# Side-chain changes in a nanobody against a helix-turn-helix protein

The nanobody covers a largely helical surface, with adjoining loops, on a DNA-binding helix-turn-helix protein from [Clostridium] leptum. This surface mixes acidic and basic side chains with aromatic rings and exposed backbone groups.

Target sequence: MKNLFGAILQELRKDHKITQKDLADILGVTSKTISNYETGSQFPDLLIIIKLAEYFDVNMDYLGGRTRISSKWETIEKGLEVNNLNLNLDDLLTLDNEDKKLIISFIKRLRKQKSYPQKNKNSI

Starting nanobody: QVQLQESGGGLVQPGGSLRLSCAASGSGGIMRPVGWYRQPPGKQREWVATINTSGRTLYADSVKGRFAISRDNAKNTVYLQMNDLKPEDTAVYYCNALIGRRGSWGQGTQVTVSS

Residues are numbered sequentially along each chain, without an antibody numbering scheme. Initially, the binder's third complementarity-determining region (CDR3) lies along target Asp15, His16 and Lys17. CDR1 and CDR2 reach toward target Tyr55 to Asp57, while the framework covers target Lys21, Asp22, Asp25 and Ile26.

All structures and binding outcomes here are computational predictions, not measurements. Each trial alters the parent sequence, meaning the best design up to that point, and is compared with it.

## 1. R32N and L98T

R32N in CDR1 and L98T in CDR3 are together predicted to improve binding. Binder Arg32 only grazes target Asp57, whereas the shorter Asn32 rests against it and forms a hydrogen bond. Binder Thr98 keeps leucine's contact with target His16. The new bond is a plausible source of the gain, although neither change is tested alone. Both enter the parent sequence.

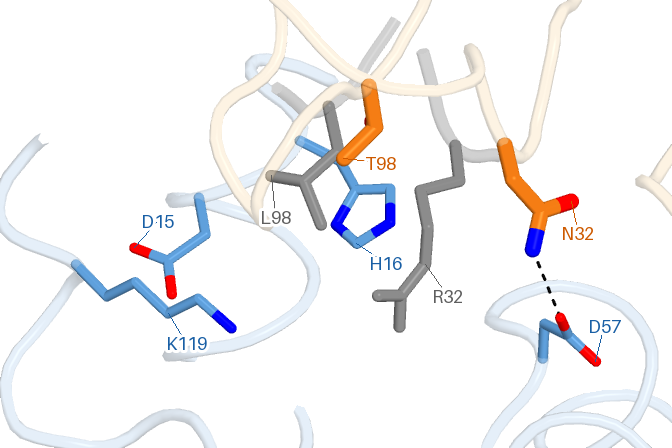
R32N and L98T near target Asp15, His16 and Asp57, with old side chains in gray, new ones in orange and target residues in blue. Only one of the repeated predictions is pictured each time, with dashes for its possible hydrogen bonds; the discussion ignores those that don't recur across predictions.

## 2. N52G

N52G in CDR2 leaves predicted binding about the same. Binder Asn52 brushes target Glu54, and Gly52 is similarly peripheral to target Asp57. Elsewhere, binder Pro33 and Leu58 gain packing against target Phe56 and Glu54, respectively, while binder Arg45 loses its backbone hydrogen bond to target Lys21. The asparagine side chain appears to contribute little, and the parent sequence stays unchanged.

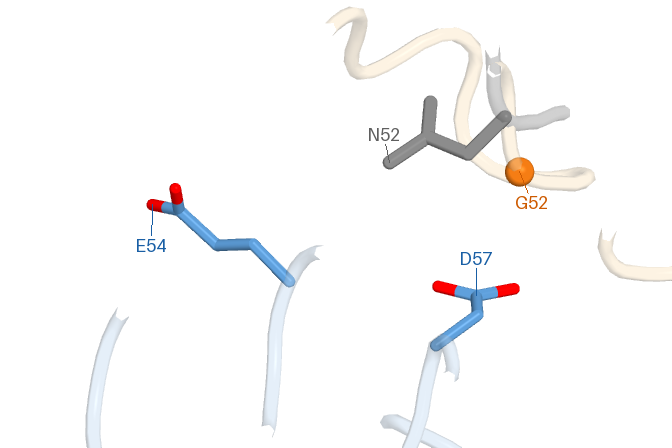
N52G beside target Glu54 and Asp57.

## 3. P33W, N96Q and G103N

With P33W in CDR1 and N96Q and G103N in CDR3, computed binding goes down sharply. In the parent, Pro33 sits against target His16 and Tyr55, while binder Asn96 and Gly103 hydrogen-bond to the target backbone at His16 and Asp15, respectively. All three replacements are larger and may crowd this close approach, but the variant has no reliable bound structure to confirm that.

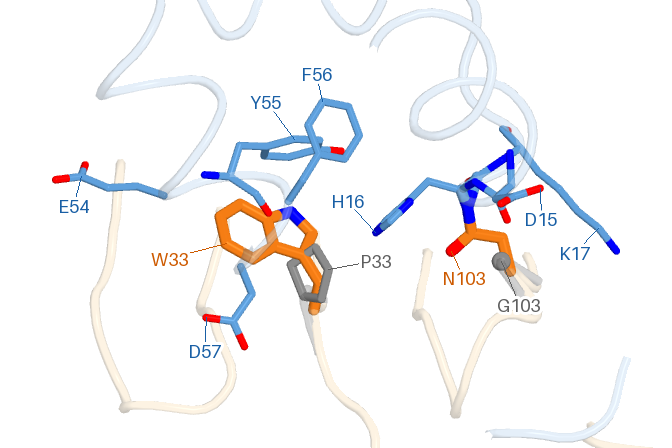
P33W and G103N with target Asp15 to Lys17 and Glu54 to Asp57.

## 4. N96Y, T98Q and G103H

The CDR3 changes N96Y, T98Q and G103H bring a large predicted loss. The original residues hold target Asp15 and His16 through hydrogen bonds and, for binder Thr98, packing against the histidine. Bulkier side chains could push the loop out of bonding range, though the variant's placement is too uncertain to tell.

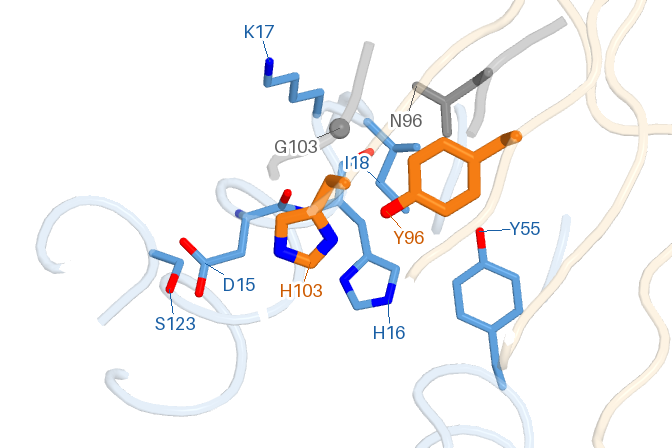
N96Y and G103H near target Asp15 to Ile18 and Tyr55.

## 5. T98S and G103D

Predicted binding is much weaker with T98S and G103D in CDR3, and no dependable complex emerges. Serine removes a methyl group from a side chain that meets target His16. Aspartate introduces negative charge where the binder backbone bonds to target Asp15, itself acidic. Lost packing, repulsion or crowding could each contribute.

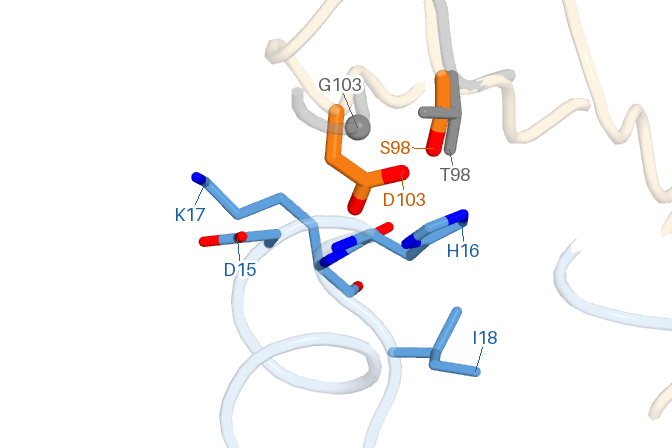
G103D and T98S, laid onto the parent pose, with target Asp15 to Ile18.

## 6. T50S, L58S and S104P

T50S and L58S in CDR2, combined with S104P in CDR3, are predicted to impair binding severely. Binder Thr50 lies against target Tyr55, while binder Leu58 and Ser104 make only glancing contact with target Ile26 and Lys17, respectively. The variant cannot be placed with confidence. The serines offer less nonpolar surface, and proline might distort the backbone between binder Gly103 and Trp105, both hydrogen-bonded to the target.

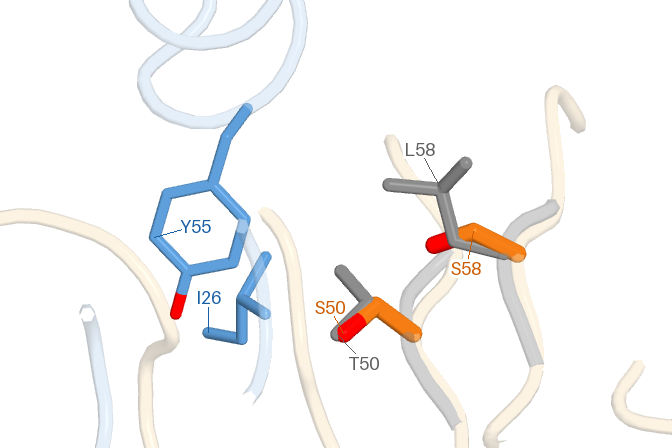
T50S and L58S, laid onto the parent pose, beside target Ile26 and Tyr55.

## 7. T50N, R56S and T98V

With T50N and R56S in CDR2 and T98V in CDR3, computed binding goes up. Binder Arg56 forms a salt bridge with target Glu54 but also lies near the positive target Lys72. Ser56 hydrogen-bonds to the same glutamate without that like-charge pairing. Binder Asn50 and Val98 preserve packing against target Tyr55 and His16, respectively. Relief of repulsion may help, as may valine's nonpolar surface, but their effects are not separated. All three changes are carried forward.

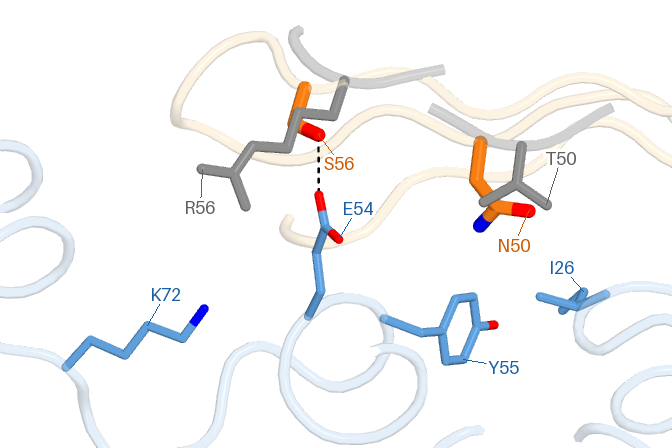
R56S and T50N with target Ile26, Glu54, Tyr55 and Lys72.

## 8. N50D and N96S

N50D in CDR2 and N96S in CDR3 make predicted binding far weaker. Aspartate puts a charge where binder Asn50 meets target Tyr55, which may carry a cost in shedding water. Serine may be too short to reproduce the bond from binder Asn96 to the backbone of target His16. Without a trustworthy pose, both explanations remain tentative.

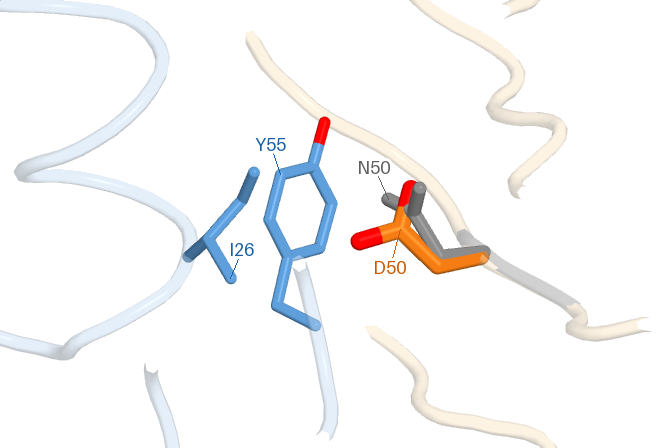
N50D, laid onto the parent pose, near target Ile26 and Tyr55.

## 9. S27P and G103P

S27P in CDR1 and G103P in CDR3 produce a steep predicted loss. Binder position 27 has no consistent target contact before or after. Binder Pro103 presses against target Asp15, His16 and Lys17, but glycine's backbone-to-backbone bond with Asp15 disappears. Proline lacks an amide hydrogen and restricts the backbone, making G103P the likelier cause. New contacts from binder Asn52 to target Asp57 and binder Leu58 to target Tyr55 do not compensate.

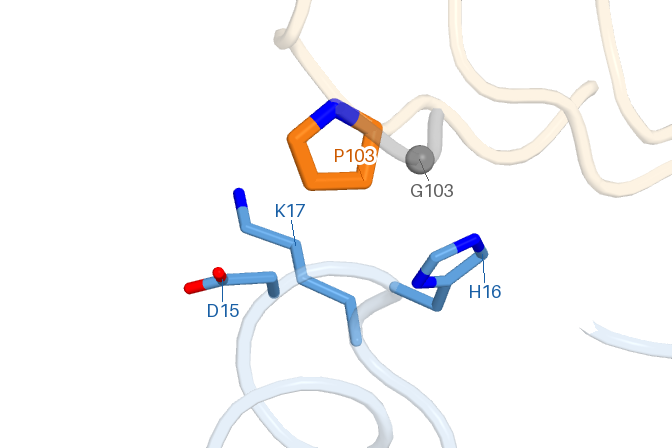
G103P alongside target Asp15, His16 and Lys17.

## 10. P33Y and G103H

P33Y in CDR1 and G103H in CDR3 are predicted to impair binding greatly. Aromatic rings replace binder Pro33, which rests on target His16, and binder Gly103, which bonds to the backbone of target Asp15. No well-defined bound arrangement results. Limited room at either site would fit this outcome.

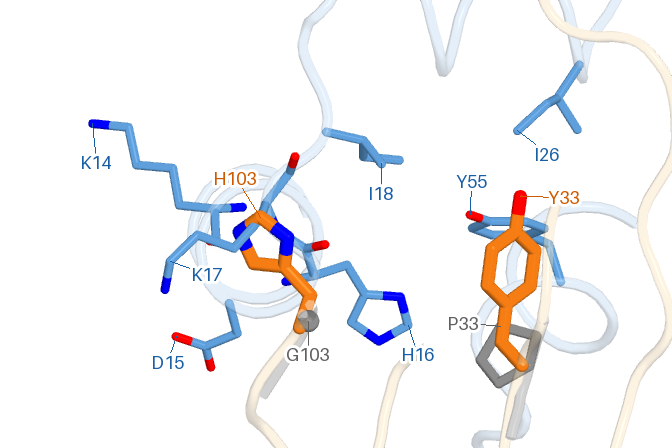
G103H and P33Y, laid onto the parent pose, with target Lys14 to Ile18 and Tyr55.

## 11. P33F and V98L

After P33F in CDR1 and V98L in CDR3, computed binding goes down markedly. Both new residues still meet target His16, and binder Phe33 also reaches target Tyr55. However, the nanobody moves: its Asn32 loses both bonding and packing with target Asp57, and its Arg45 loses the backbone bond to target Lys21. The added bulk seems to be accommodated at the expense of other contacts.

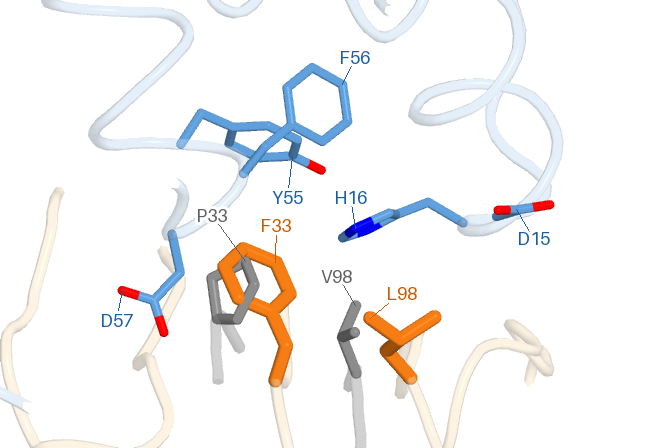
P33F and V98L near target Asp15, His16 and Tyr55 to Asp57.

## 12. T53R

T53R in CDR2 yields a predicted gain. Binder Thr53 skims target Asp57 and Thr75, and Arg53 also has only marginal contact with Asp57. Elsewhere, binder Arg101 gains packing against target Leu12, while binder Asn32 and Asn50 lose theirs against target Asp57 and Tyr55. Attraction to the nearby aspartate is possible, but the contacts do not clearly explain the result. T53R joins the parent sequence.

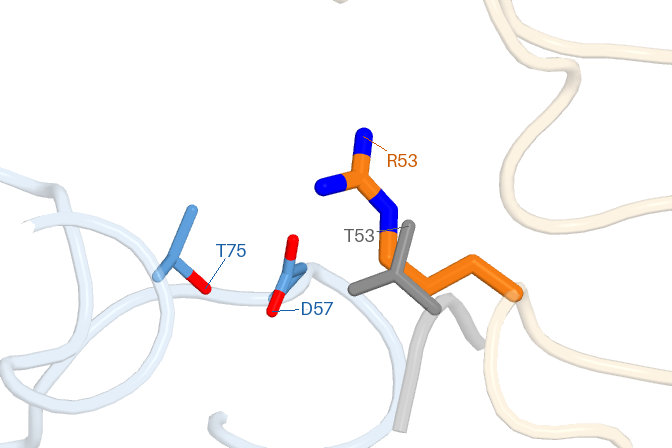
T53R beside target Asp57 and Thr75.

## 13. G29S and N52L

G29S in CDR1 and N52L in CDR2 leave predicted binding much weaker. Binder position 29 has no stable target contact in either form. Binder Leu52 packs against target Glu54, which asparagine only brushes, and the pose changes. Binder Gln44 loses packing with target Lys21, and binder Trp47 loses its backbone bond to target Asp25. Leucine may suit this charged edge poorly, although an effect of serine on loop shape is not excluded.

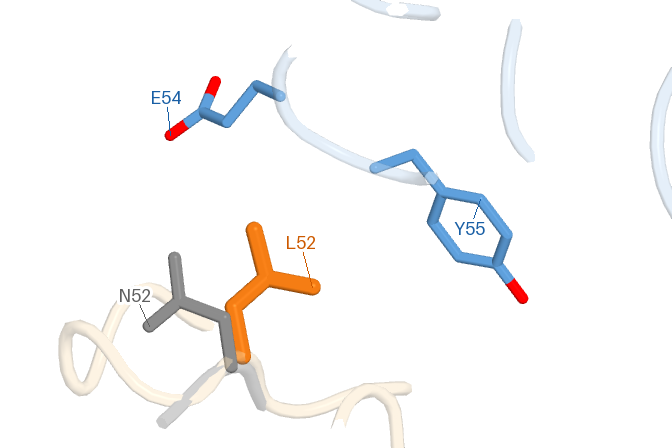
N52L with target Glu54 and Tyr55.

## 14. P33V, N52L and G100R

P33V, N52L and G100R, one in each CDR, cause a large predicted loss. Binder Val33 keeps proline's contact with target Tyr55 but not with target His16. Binder Leu52 only grazes target Glu54 and Tyr55, and binder position 100 remains without a lasting contact. The nanobody shifts and again loses its Trp47 bond to target Asp25, suggesting a role for the recurring N52L.

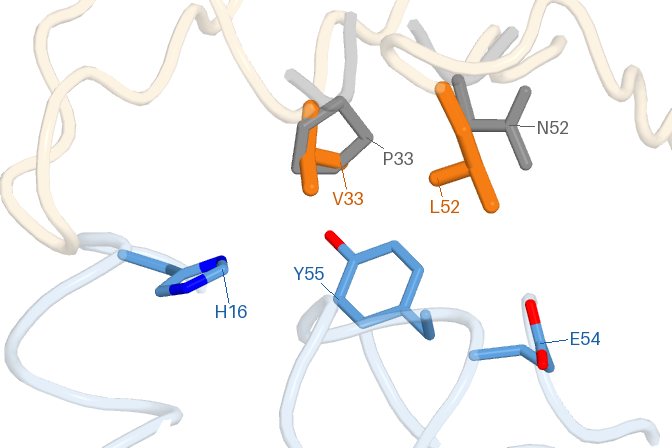
P33V and N52L near target His16, Glu54 and Tyr55.

## 15. G29S, P33V and N52L

Combining G29S and P33V in CDR1 with N52L in CDR2 is predicted to impair binding heavily. The variant gives no credible pose, so its contacts are unknown. It may suffer both from leucine near target Glu54 and from losing the rigid proline that fits against target His16 and Tyr55.

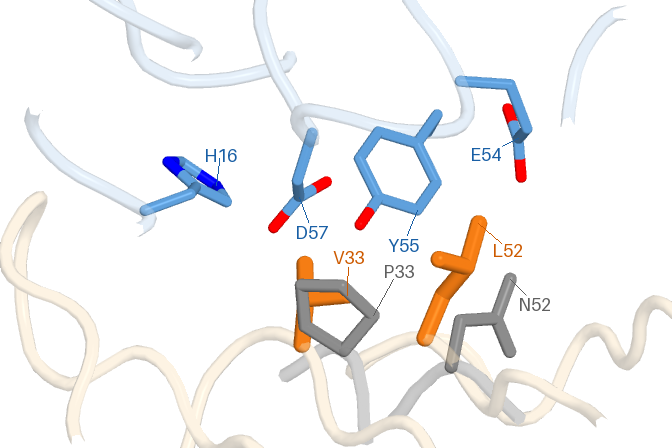
P33V and N52L with target His16, Glu54, Tyr55 and Asp57.

## 16. N32R, P33W and R101P

With N32R and P33W in CDR1 and R101P in CDR3, computed binding goes down steeply. Binder Trp33 retains packing with target His16 and Tyr55 and bonds to the latter's backbone. However, binder Arg32 loses asparagine's bond to target Asp57. Binder Pro101 merely brushes target Asp15, giving up arginine's packing with target Leu12 and bond to target Tyr62. The nanobody repositions, gaining some contacts but losing its Arg45 bond to target Lys21 and its Trp47 packing against target Asp25. The losses apparently outweigh the additions, and the parent sequence is retained.

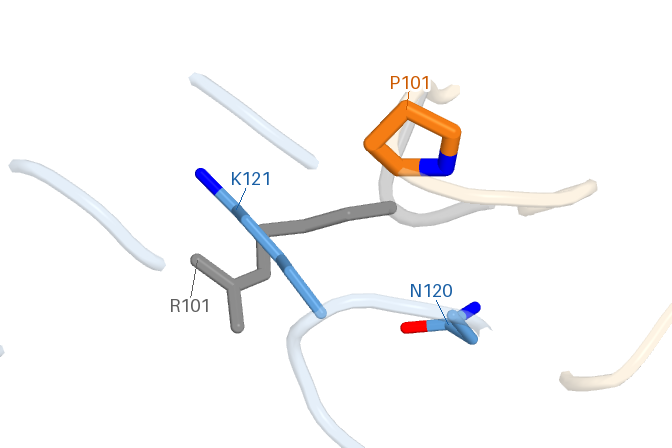
R101P, with the old binder laid onto the new pose, near target Asn120 and Lys121.

## What the predictions favor

The best design comes from trial 12 and differs from the start by R32N, T50N, T53R, R56S and L98V. Its predicted binding is far stronger than the starting nanobody's, and its interface is modelled with moderate confidence.

Final sequence: QVQLQESGGGLVQPGGSLRLSCAASGSGGIMNPVGWYRQPPGKQREWVANINRSGSTLYADSVKGRFAISRDNAKNTVYLQMNDLKPEDTAVYYCNAVIGRRGSWGQGTQVTVSS

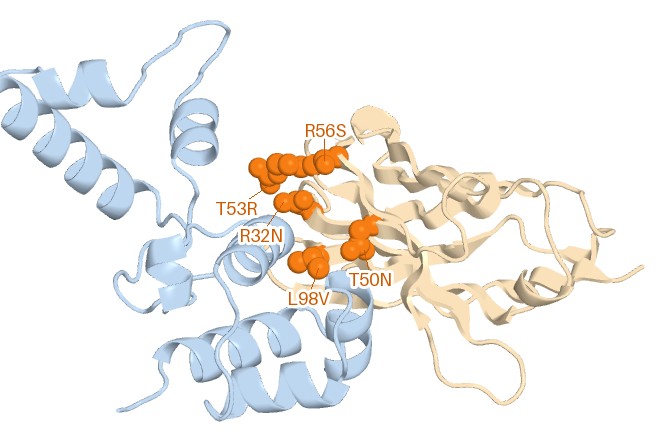
The final complex, with the target in pale blue, the binder in pale orange and side chains that differ from the start as orange spheres.

The predictions favor compact binder residues around target His16: Pro33 and Val98 for packing, with Asn96 and Gly103 bonding to the target backbone. Toward the edges, they favor binder Asn32 bonding to target Asp57, and a long Arg101 reaching target Leu12 and Tyr62. In CDR2, binder Arg53 gives a predicted gain by itself, whereas Asn50 and Ser56 are supported only in combination with Val98.

The binder's framework carries the rest of the interface, although no trial varies it. Its Tyr37, Gln44 and Arg45 engage target Lys21 and Asp22, with the arginine supplying a salt bridge. Its aromatic Trp47 covers target Asp25 and Ile26, and its Trp105 bonds to the backbone of target Lys17.

Designs that replace binder Pro33, Asn96 or Gly103, or put leucine at binder position 52, all show large predicted losses, though none of these changes is tested alone. Overall, the predictions favor preserving backbone hydrogen bonds and avoiding bulk that adds local packing while displacing the rest of the nanobody.